The target was UPF0102 protein A3G31_01040, from Bacteria.

Target sequence: MEKRIELGKKGEDIACKFLEKNGYQIVERNYRNRAGEIDIIARDKDDIVFVEIKTKISKDFAQPELSVNPSKQRKIVKTALTYLIGKGIKRTGCRFDVIGITGEKEQRKIELIKNAFTTDGRYMY

Starting minibinder sequence: SLEEEAKRSATFQLAVQLAQLEIEEEGEKDYRIEDPLDLYILGLYVFVKELGVPEEKAEKFKEKLESPEGKKVMRKISTAKELLKEIKKVLNE

The predicted pose of the binder on its target:
Amino acid sequence: MEKRIELGKKGEDIACKFLEKNGYQIVERNYRNRAGEIDIIARDKDDIVFVEIKTKISKDFAQPELSVNPSKQRKIVKTALTYLIGKGIKRTGCRFDVIGITGEKEQRKIELIKNAFTTDGRYMY
Amino acid sequence: SLEEEAKRSATFQLAVQLAQLEIEEEGEKDYRIEDPLDLYILGLYVFVKELGVPEEKAEKFKEKLESPEGKKVMRKISTAKELLKEIKKVLNE
């Protein structure tokens, strides 16, 4: 019980600190609107970055699954679009990152995947 | 050009991404996509429906944007503020 609650909050804190160390500026944490929720919204230079946090309780040593399935991608994209429209954001780029957190303290591994899911359809090329 | 700039804006990018995911998730739906703006408009249609716009109103919204006049306007939109204004305008027509 305590572990589950602490891991959620701890994971978010770990991710934010890691992102800040990597030059990101945290804009919002645990953002929610009617379209859904986004774990972290940040800026990386001129880009607005929507970040998904993936954690694994470390009884098994497997790395967290870092891919985001299409259904989850759709929710995140809808939520991000709602955010951008509501905030009147200037014309900038945006992207979706995933941060994976496995283990604790000295055995903790953090992996940041930039541009974890993008539009790869015919339109882009 | 203005069209290329619109393709690079965050709101354009996300609307197109939403459309592509919708096409993938629906699988067998036959969406008529003849030019890049069709994807953009489909994404906006999905977006307004997910925000609670009734189906009939969302369909009218899509039809208005797909018209030659609607597409002419959509090609010129470059900011989130402009997009919000146009969405509201067309939904209220």
């Amino acid at each position: 019980m305590e572990k589950r609650i602490e891991l959620g909050k701890k994971g978010e804190d770990i991710a934010c600190k890691f992102l800040e160390k990597n030059g990101y500026q945290i804009v919002e944490r645990n953002y929610r609107n009617r379209a859904g929720e986004i774990d972290i919204i940040a800026r990386d230079k001129d880009d607005i970055v929507f970040v998904e946090i993936k954690t694994k309780i470390s009884k098994d040593f497997a790395q967290p699954e870092l891919s985001v399935n299409p259904s989850k991608q759709r929710k995140i994209v809808k939520t991000a679009l709602t955010y951008l429209i509501g905030k009147g954001i200037k014309r900038t780029g945006c992207r979706f990152d995933v941060i994976g957190i496995t283990g604790e303290k000295e055995q903790r591994k953090i992996e940041l995947i930039k541009n974890a899911f993008t539009t790869d359809g015919r339109y882009m090329y | 050009s203005l069209e290329e700039e619109a393709k690079r804006s965050a709101t354009f990018q996300l609307a197109v991404q939403l459309a592509q995911l919708e096409i993938e998730e629906e699988g067998e739906k036959d969406y008529r996509i003849e030019d890049p703006l069709d994807l953009y408009i489909l994404g906006l249609y999905v977006f307004v429906k997910e925000l609670g716009v009734p189906e009939e109103k969302a369909e009218k919204f899509k039809e208005k944007l797909e018209s030659p006049e609607g597409k002419k306007v959509m090609r010129k939109i470059s900011t989130a503020k402009e997009l919000l204004k146009e969405i509201k305008k067309v939904l209220n027509e």

All structures and outcomes here were predicted by computation, and none came from an experiment.

## Mutant 1: P36D

P36D gave a gain in predicted affinity over the starting design and became the current lead. With Pro36, the binder could not be placed reliably on the target. With Asp36, in its third helix, it adopted a defined pose in which the new side chain lay against target Tyr123 and Met124. These contacts alone did not explain the preference for aspartate.

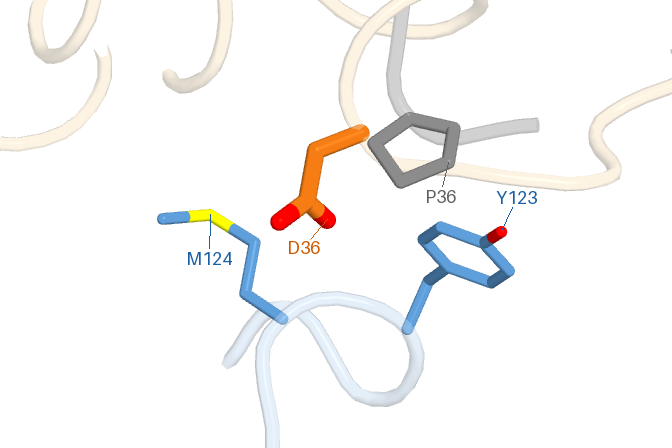
P36D with target Tyr123 and Met124, showing the old side chain in gray, the new one in orange and target residues in blue. Each close-up shows one of several predicted models, with close polar atoms joined by dashes; a bond that most other predictions lack is treated as absent in the text.

## Mutant 2: E34Q/T79L/A80K

E34Q/T79L/A80K severely impaired predicted binding and left the pose uncertain. In the current lead, binder Thr79 rested on target Lys90, while binder Ala80 met target Gly88 and shared a backbone hydrogen bond with target Ile89. Binder Glu34 had no consistent partner. A long, positive side chain at position 80 may have crowded this target loop, but that substitution was not tested alone.

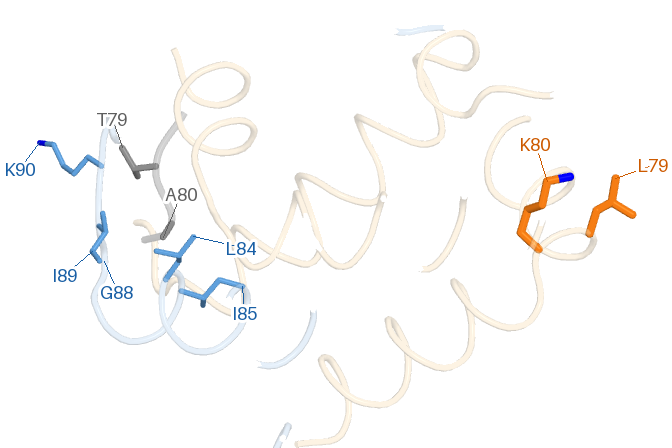
A80K and T79L overlaid on the earlier pose, with target Leu84, Ile85, Gly88, Ile89 and Lys90.

## Mutant 3: F12H/L18F/E50G

F12H/L18F/E50G was predicted to disfavor complex formation, and no dependable pose emerged. Binder Phe12 had only grazed target Met124, as binder Leu18 had target Arg74 and Val77. Binder Glu50 had formed salt bridges with target Arg74 and Lys78. Glycine carries no charge and tends to destabilize helices, making E50G a plausible but unproven cause.

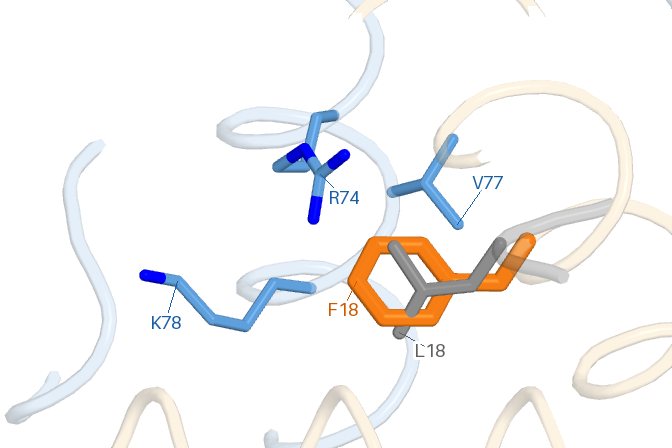
L18F overlaid on the earlier pose, with target Arg74, Val77 and Lys78.

## Mutant 4: I87D

The I87D mutant's computed affinity decreased, and its placement became unreliable. Binder Ile87, in the sixth helix, had made only marginal contact with target Ile85. So light a contact hardly explained the loss, and the new charge may instead have disturbed the binder's own packing.

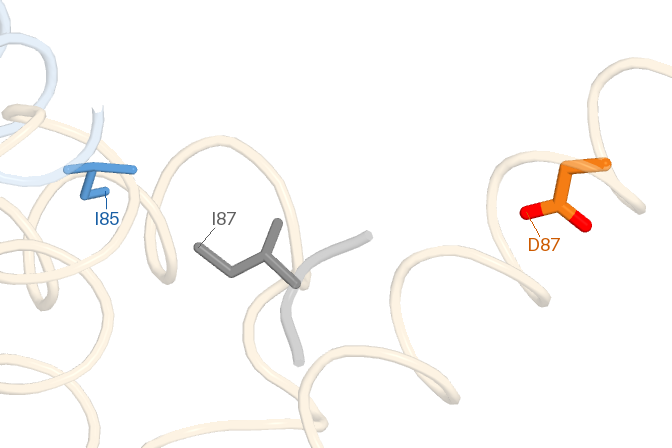
I87D overlaid on the earlier pose, with target Ile85.

## Mutant 5: A10Q/Q13I/D35L/T79H

A10Q/Q13I/D35L/T79H produced essentially unaltered predicted binding and was not retained. Binder Gln10 still lay against target Thr92 and Cys94 but lacked alanine's backbone hydrogen bond to Thr92. Binder Ile13 gave up glutamine's hydrogen bond to the target Cys94 backbone, His79 lost touch with target Lys90, and position 35 stayed off the interface. The pose shifted, bringing binder Leu21 onto target Val77 and binder Glu22 onto target Arg74, which may have offset the losses.

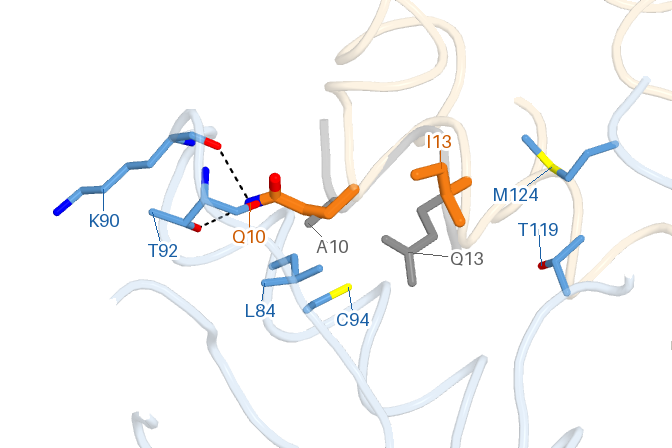
A10Q and Q13I with target Leu84, Lys90, Thr92, Cys94, Thr119 and Met124.

## Mutant 6: T11Y

With T11Y, the modelled interaction roughly kept the strength of the current lead, which stayed in place. Binder Thr11, in the second helix, had packed against target Leu81 and Leu84, whereas tyrosine only brushed them. The larger ring apparently added no useful packing on this hydrophobic patch.

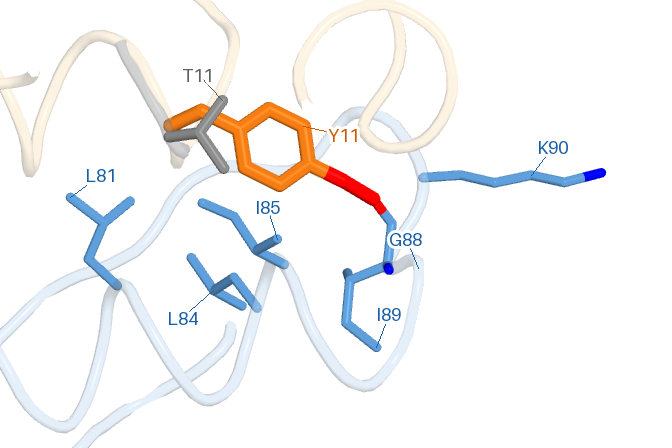
T11Y with target Leu81, Leu84, Ile85, Gly88, Ile89 and Lys90.

## Mutant 7: F47L

F47L led to a loss of predicted affinity, with no well-defined pose. Binder Phe47, in the third helix, had covered target Leu81, Thr82 and Ile85. Leucine is also hydrophobic, but may have been too small to span this stretch of target helix in that arrangement.

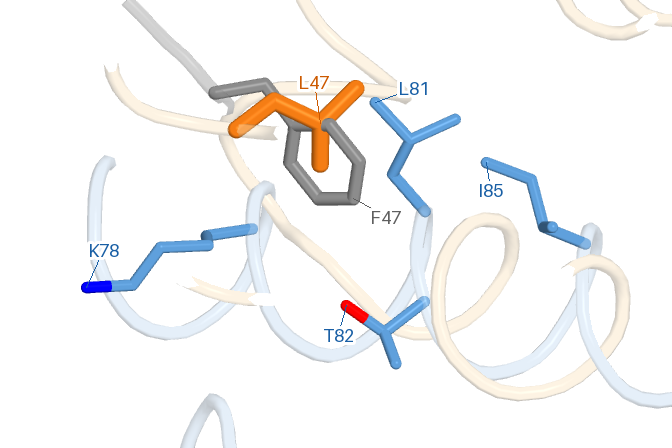
F47L overlaid on the earlier pose, with target Lys78, Leu81, Thr82 and Ile85.

## Mutant 8: L14I

L14I impaired modelled binding and made the binder's position uncertain. Binder Leu14 had nestled among target Val77, Ala80, Leu81, Leu84, Cys94 and Phe96, a hydrophobic pocket between helix and strand. Isoleucine has the same size but branches nearer the backbone, suggesting that shape mattered here.

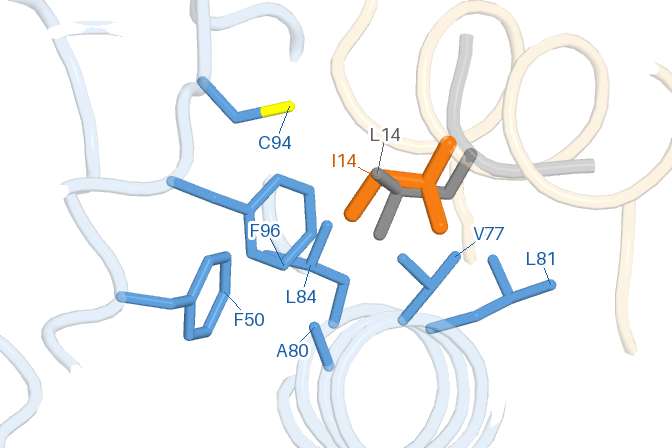
L14I with target Phe50, Val77, Ala80, Leu81, Leu84, Cys94 and Phe96.

## Mutant 9: T11V

T11V was predicted to favor complex formation and was carried forward. Binder Val11 kept threonine's contacts with target Leu81 and Leu84 and also reached Ile85. Replacing a hydroxyl with a methyl group probably suited this nonpolar patch while preserving a compact shape that tyrosine lacked. Elsewhere, binder Glu5 gained a salt bridge with target Arg91, and binder Asp36 left target Tyr123.

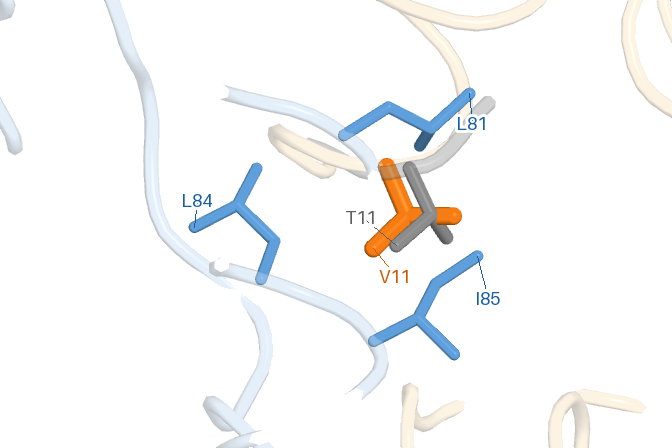
T11V with target Leu81, Leu84 and Ile85.

## Mutant 10: L14P

The L14P mutant's predicted affinity was about maintained, and the current lead stood. Binder Pro14 held on to target Leu81, Cys94 and Phe96 but not Ala80 or Leu84, while binder Asp36 picked up target Tyr125. Proline usually strains a helix, and the contacts did not explain why it was tolerated where isoleucine, in an earlier background, was not.

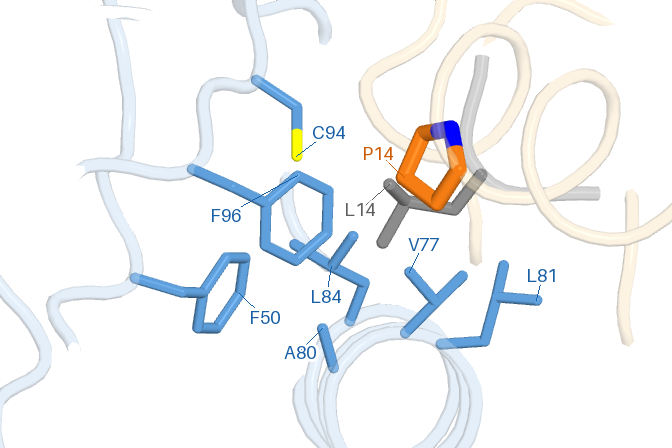
L14P with target Phe50, Val77, Ala80, Leu81, Leu84, Cys94 and Phe96.

## Mutant 11: V46E

V46E produced tighter predicted binding and joined the current lead. Binder Val46 had scarcely reached target Arg74. In a shifted pose, Glu46 packed against target Ile85 rather than pairing with that arginine. Binder Arg8 gained a backbone hydrogen bond with target Thr92, and binder Lys7 and Leu21 met target Met124 and Val77, respectively, while binder Phe47 left target Leu81 and Thr82. The benefit may therefore have come from the overall repositioning.

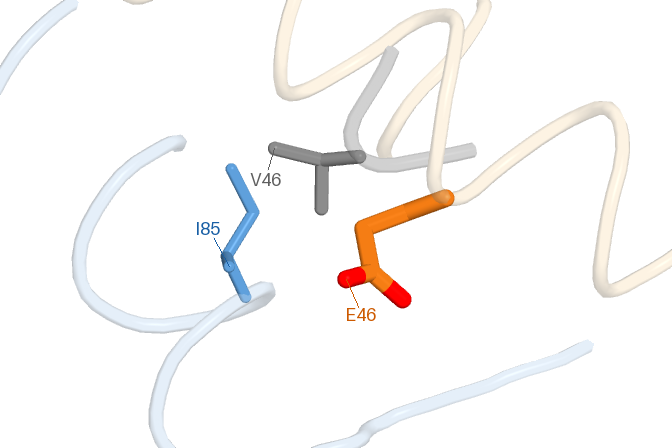
V46E with target Ile85, the previous binder overlaid on the new pose.

## Mutant 12: R8K

With R8K, the computed interaction was about as strong as that of the current lead, and the substitution was not kept. Binder Lys8 preserved the hydrogen bond with target Thr92, as expected for a bond between backbones. Binder Lys7 lost contact with target Met124 at no evident cost.

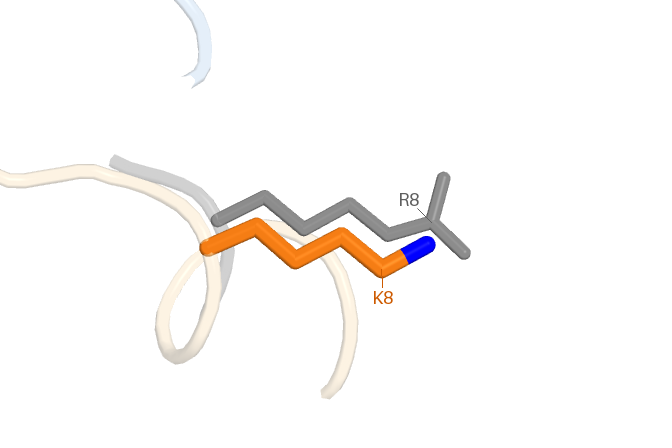
R8K, with no target residue near enough to be drawn.

## Mutant 13: R32S

R32S gave near parity in predicted affinity and was not adopted. Neither arginine nor serine at this binder loop position engaged the target consistently, which probably explained the indifference to size and charge.

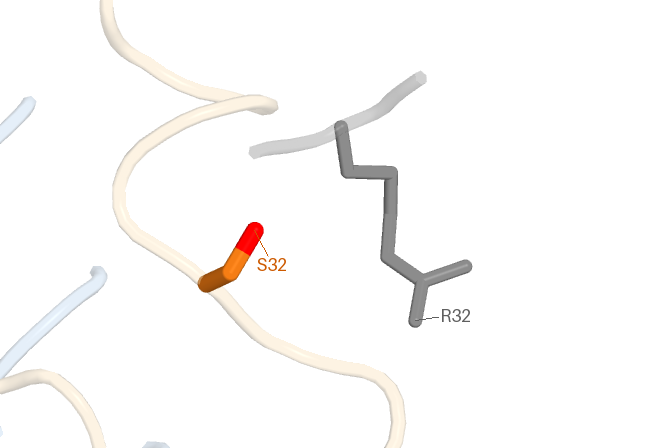
R32S with the previous binder overlaid on the new pose and no target residue within drawing range.

## Mutant 14: L18F/E22T/I33P/K62R

L18F/E22T/I33P/K62R enhanced predicted binding, and all four substitutions were carried forward. Binder Leu18 had contacted target Lys78, whereas the larger Phe18 spread across Arg74, Val77 and Lys78. Binder Thr22 replaced glutamate's salt bridge to target Arg74 with a hydrogen bond and packing. Binder positions 33 and 62 remained outside the interface.

As the pose shifted, binder Phe47 settled on target Lys78 and Leu81, and binder Arg8 lost its bond to target Thr92. Aromatic packing along the long basic side chains may have helped, but L18F was never isolated and had also been part of the unfavorable mutant 3.

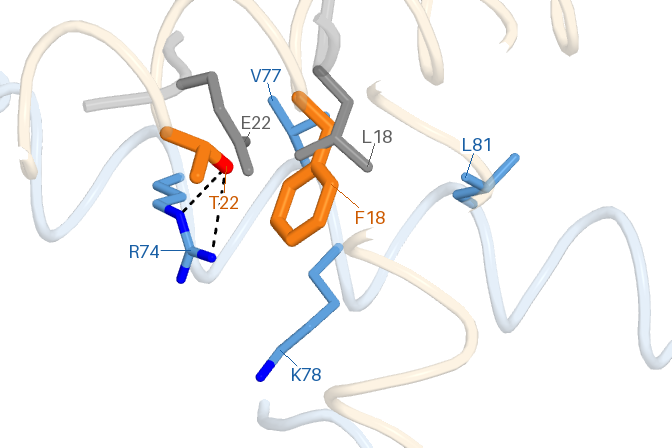
L18F and E22T with target Arg74, Val77, Lys78 and Leu81.

## Mutant 15: Q13S/T22E/F47T/T79Q

Q13S/T22E/F47T/T79Q was predicted to strongly disfavor complex formation. Binder Thr47 lost all of phenylalanine's contacts with target Lys78, Leu81, Thr82 and Ile85, and binder Glu22 lacked threonine's hydrogen bond to target Arg74. Faint contacts at binder positions 13 and 79 also vanished. In the altered pose, new salt bridges from binder Asp35 and Asp36 to target Lys78 evidently did not compensate. A cost for removing the ring would agree with F47L, although its share could not be separated.

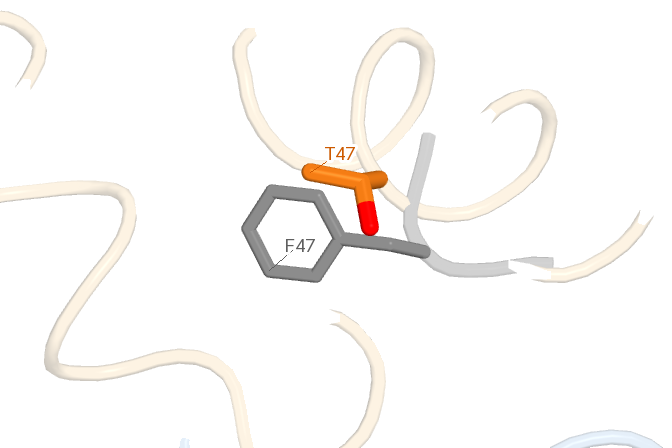
F47T with the previous binder overlaid on the new pose and no target residue close enough to show.

## Mutant 16: R8K/L44A/L65I

The R8K/L44A/L65I mutant's predicted affinity increased, making it the current lead. Binder position 8 exchanged a glancing contact with target Met124 for equally light ones with Arg91, Thr92 and Gly93. Binder positions 44 and 65 had no stable target contact before or after.

The pose moved, so that binder Asp36 formed salt bridges with target Arg74 and Lys78 and binder Leu39 met target Lys78. Binder Phe47 withdrew from target Lys78, Leu81 and Thr82. Because R8K alone had been neutral earlier, repacking within the binder may have contributed.

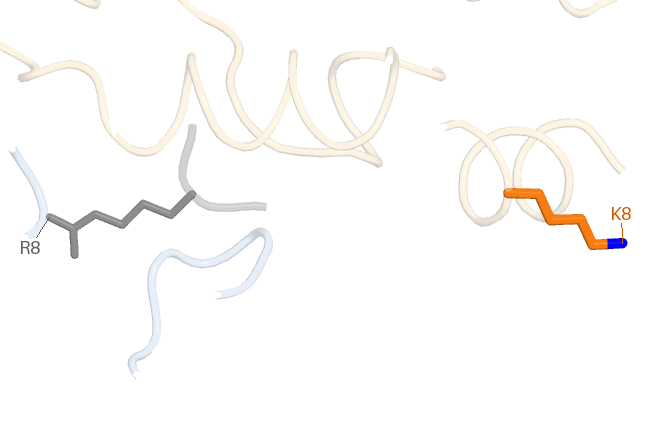
R8K with the previous binder overlaid on the new pose and no target residue near enough to be drawn.

## Mutant 17: Q17E/L21I/Y31F/E46D

With Q17E/L21I/Y31F/E46D, the modelled interaction lost strength against the current lead. Binder Glu17 traded glutamine's hydrogen bond to the target Thr118 backbone for one to Thr119, consistent with losing the amide donor. Binder Ile21 no longer reached target Gln73, and binder Phe31 lost a light contact with target Arg74. Binder Asp46 added a hydrogen bond to the target Gly86 backbone, but the salt bridge from binder Glu5 to target Arg91 disappeared. No single substitution could be blamed.

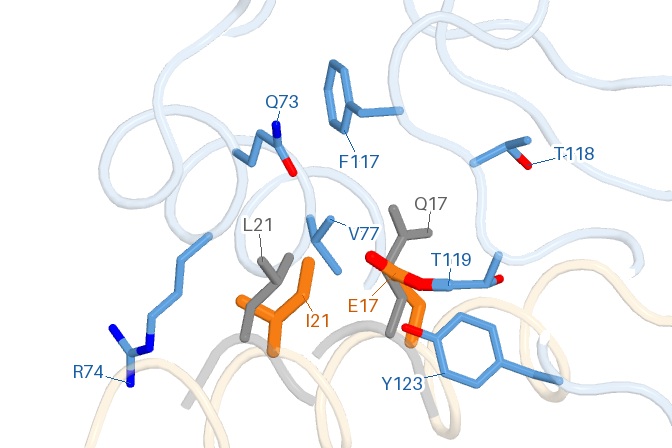
Q17E and L21I with target Gln73, Arg74, Val77, Phe117, Thr118, Thr119 and Tyr123.

## Final design and target preferences

Mutant 16 was the best design, with a confidently modelled interface and far better predicted binding than the start. It carried R8K/T11V/L18F/E22T/I33P/P36D/L44A/V46E/K62R/L65I.

Final sequence: SLEEEAKKSAVFQLAVQFAQLTIEEEGEKDYRPEDDLDLYILGAYEFVKELGVPEEKAEKFREKIESPEGKKVMRKISTAKELLKEIKKVLNE

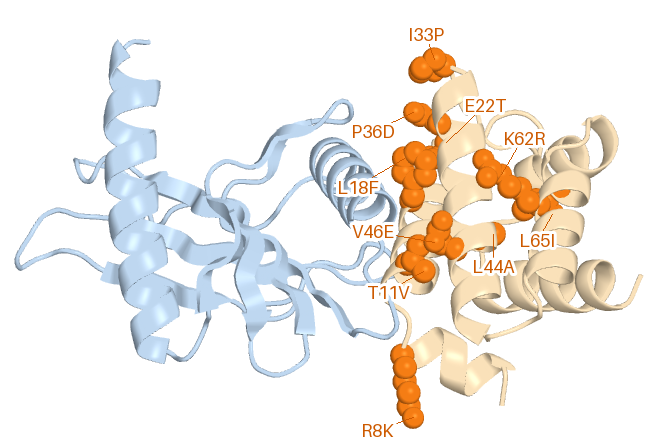
The final complex, with the target in pale blue, the binder in pale orange and side chains that differ from the start as orange spheres.

The predictions favored a binder whose second helix covered the target's hydrophobic face, with Leu14 in the pocket formed by target Ala80, Leu81, Leu84, Cys94 and Phe96. Nearby, they favored a compact nonpolar residue at binder position 11. Binder Ala10 and Gln17 supplied hydrogen bonds to the target backbone at Thr92 and Thr118.

Around target Arg74 and Lys78, the favored design combined hydrophobic packing from binder Phe18, Leu21 and Leu39 with a hydrogen bond from Thr22 and the negative charge of Asp36. Binder Leu42 and Glu46 covered target Ile85, binder Glu5 paired with target Arg91, and binder Glu50 engaged target Lys90 and Arg91.

The predictions disfavored isoleucine at binder position 14, aspartate at 87, and a smaller residue at 47 while its ring lay on the target helix. Combinations containing A80K, E50G or Q17E also fared poorly, although none of these was tested alone.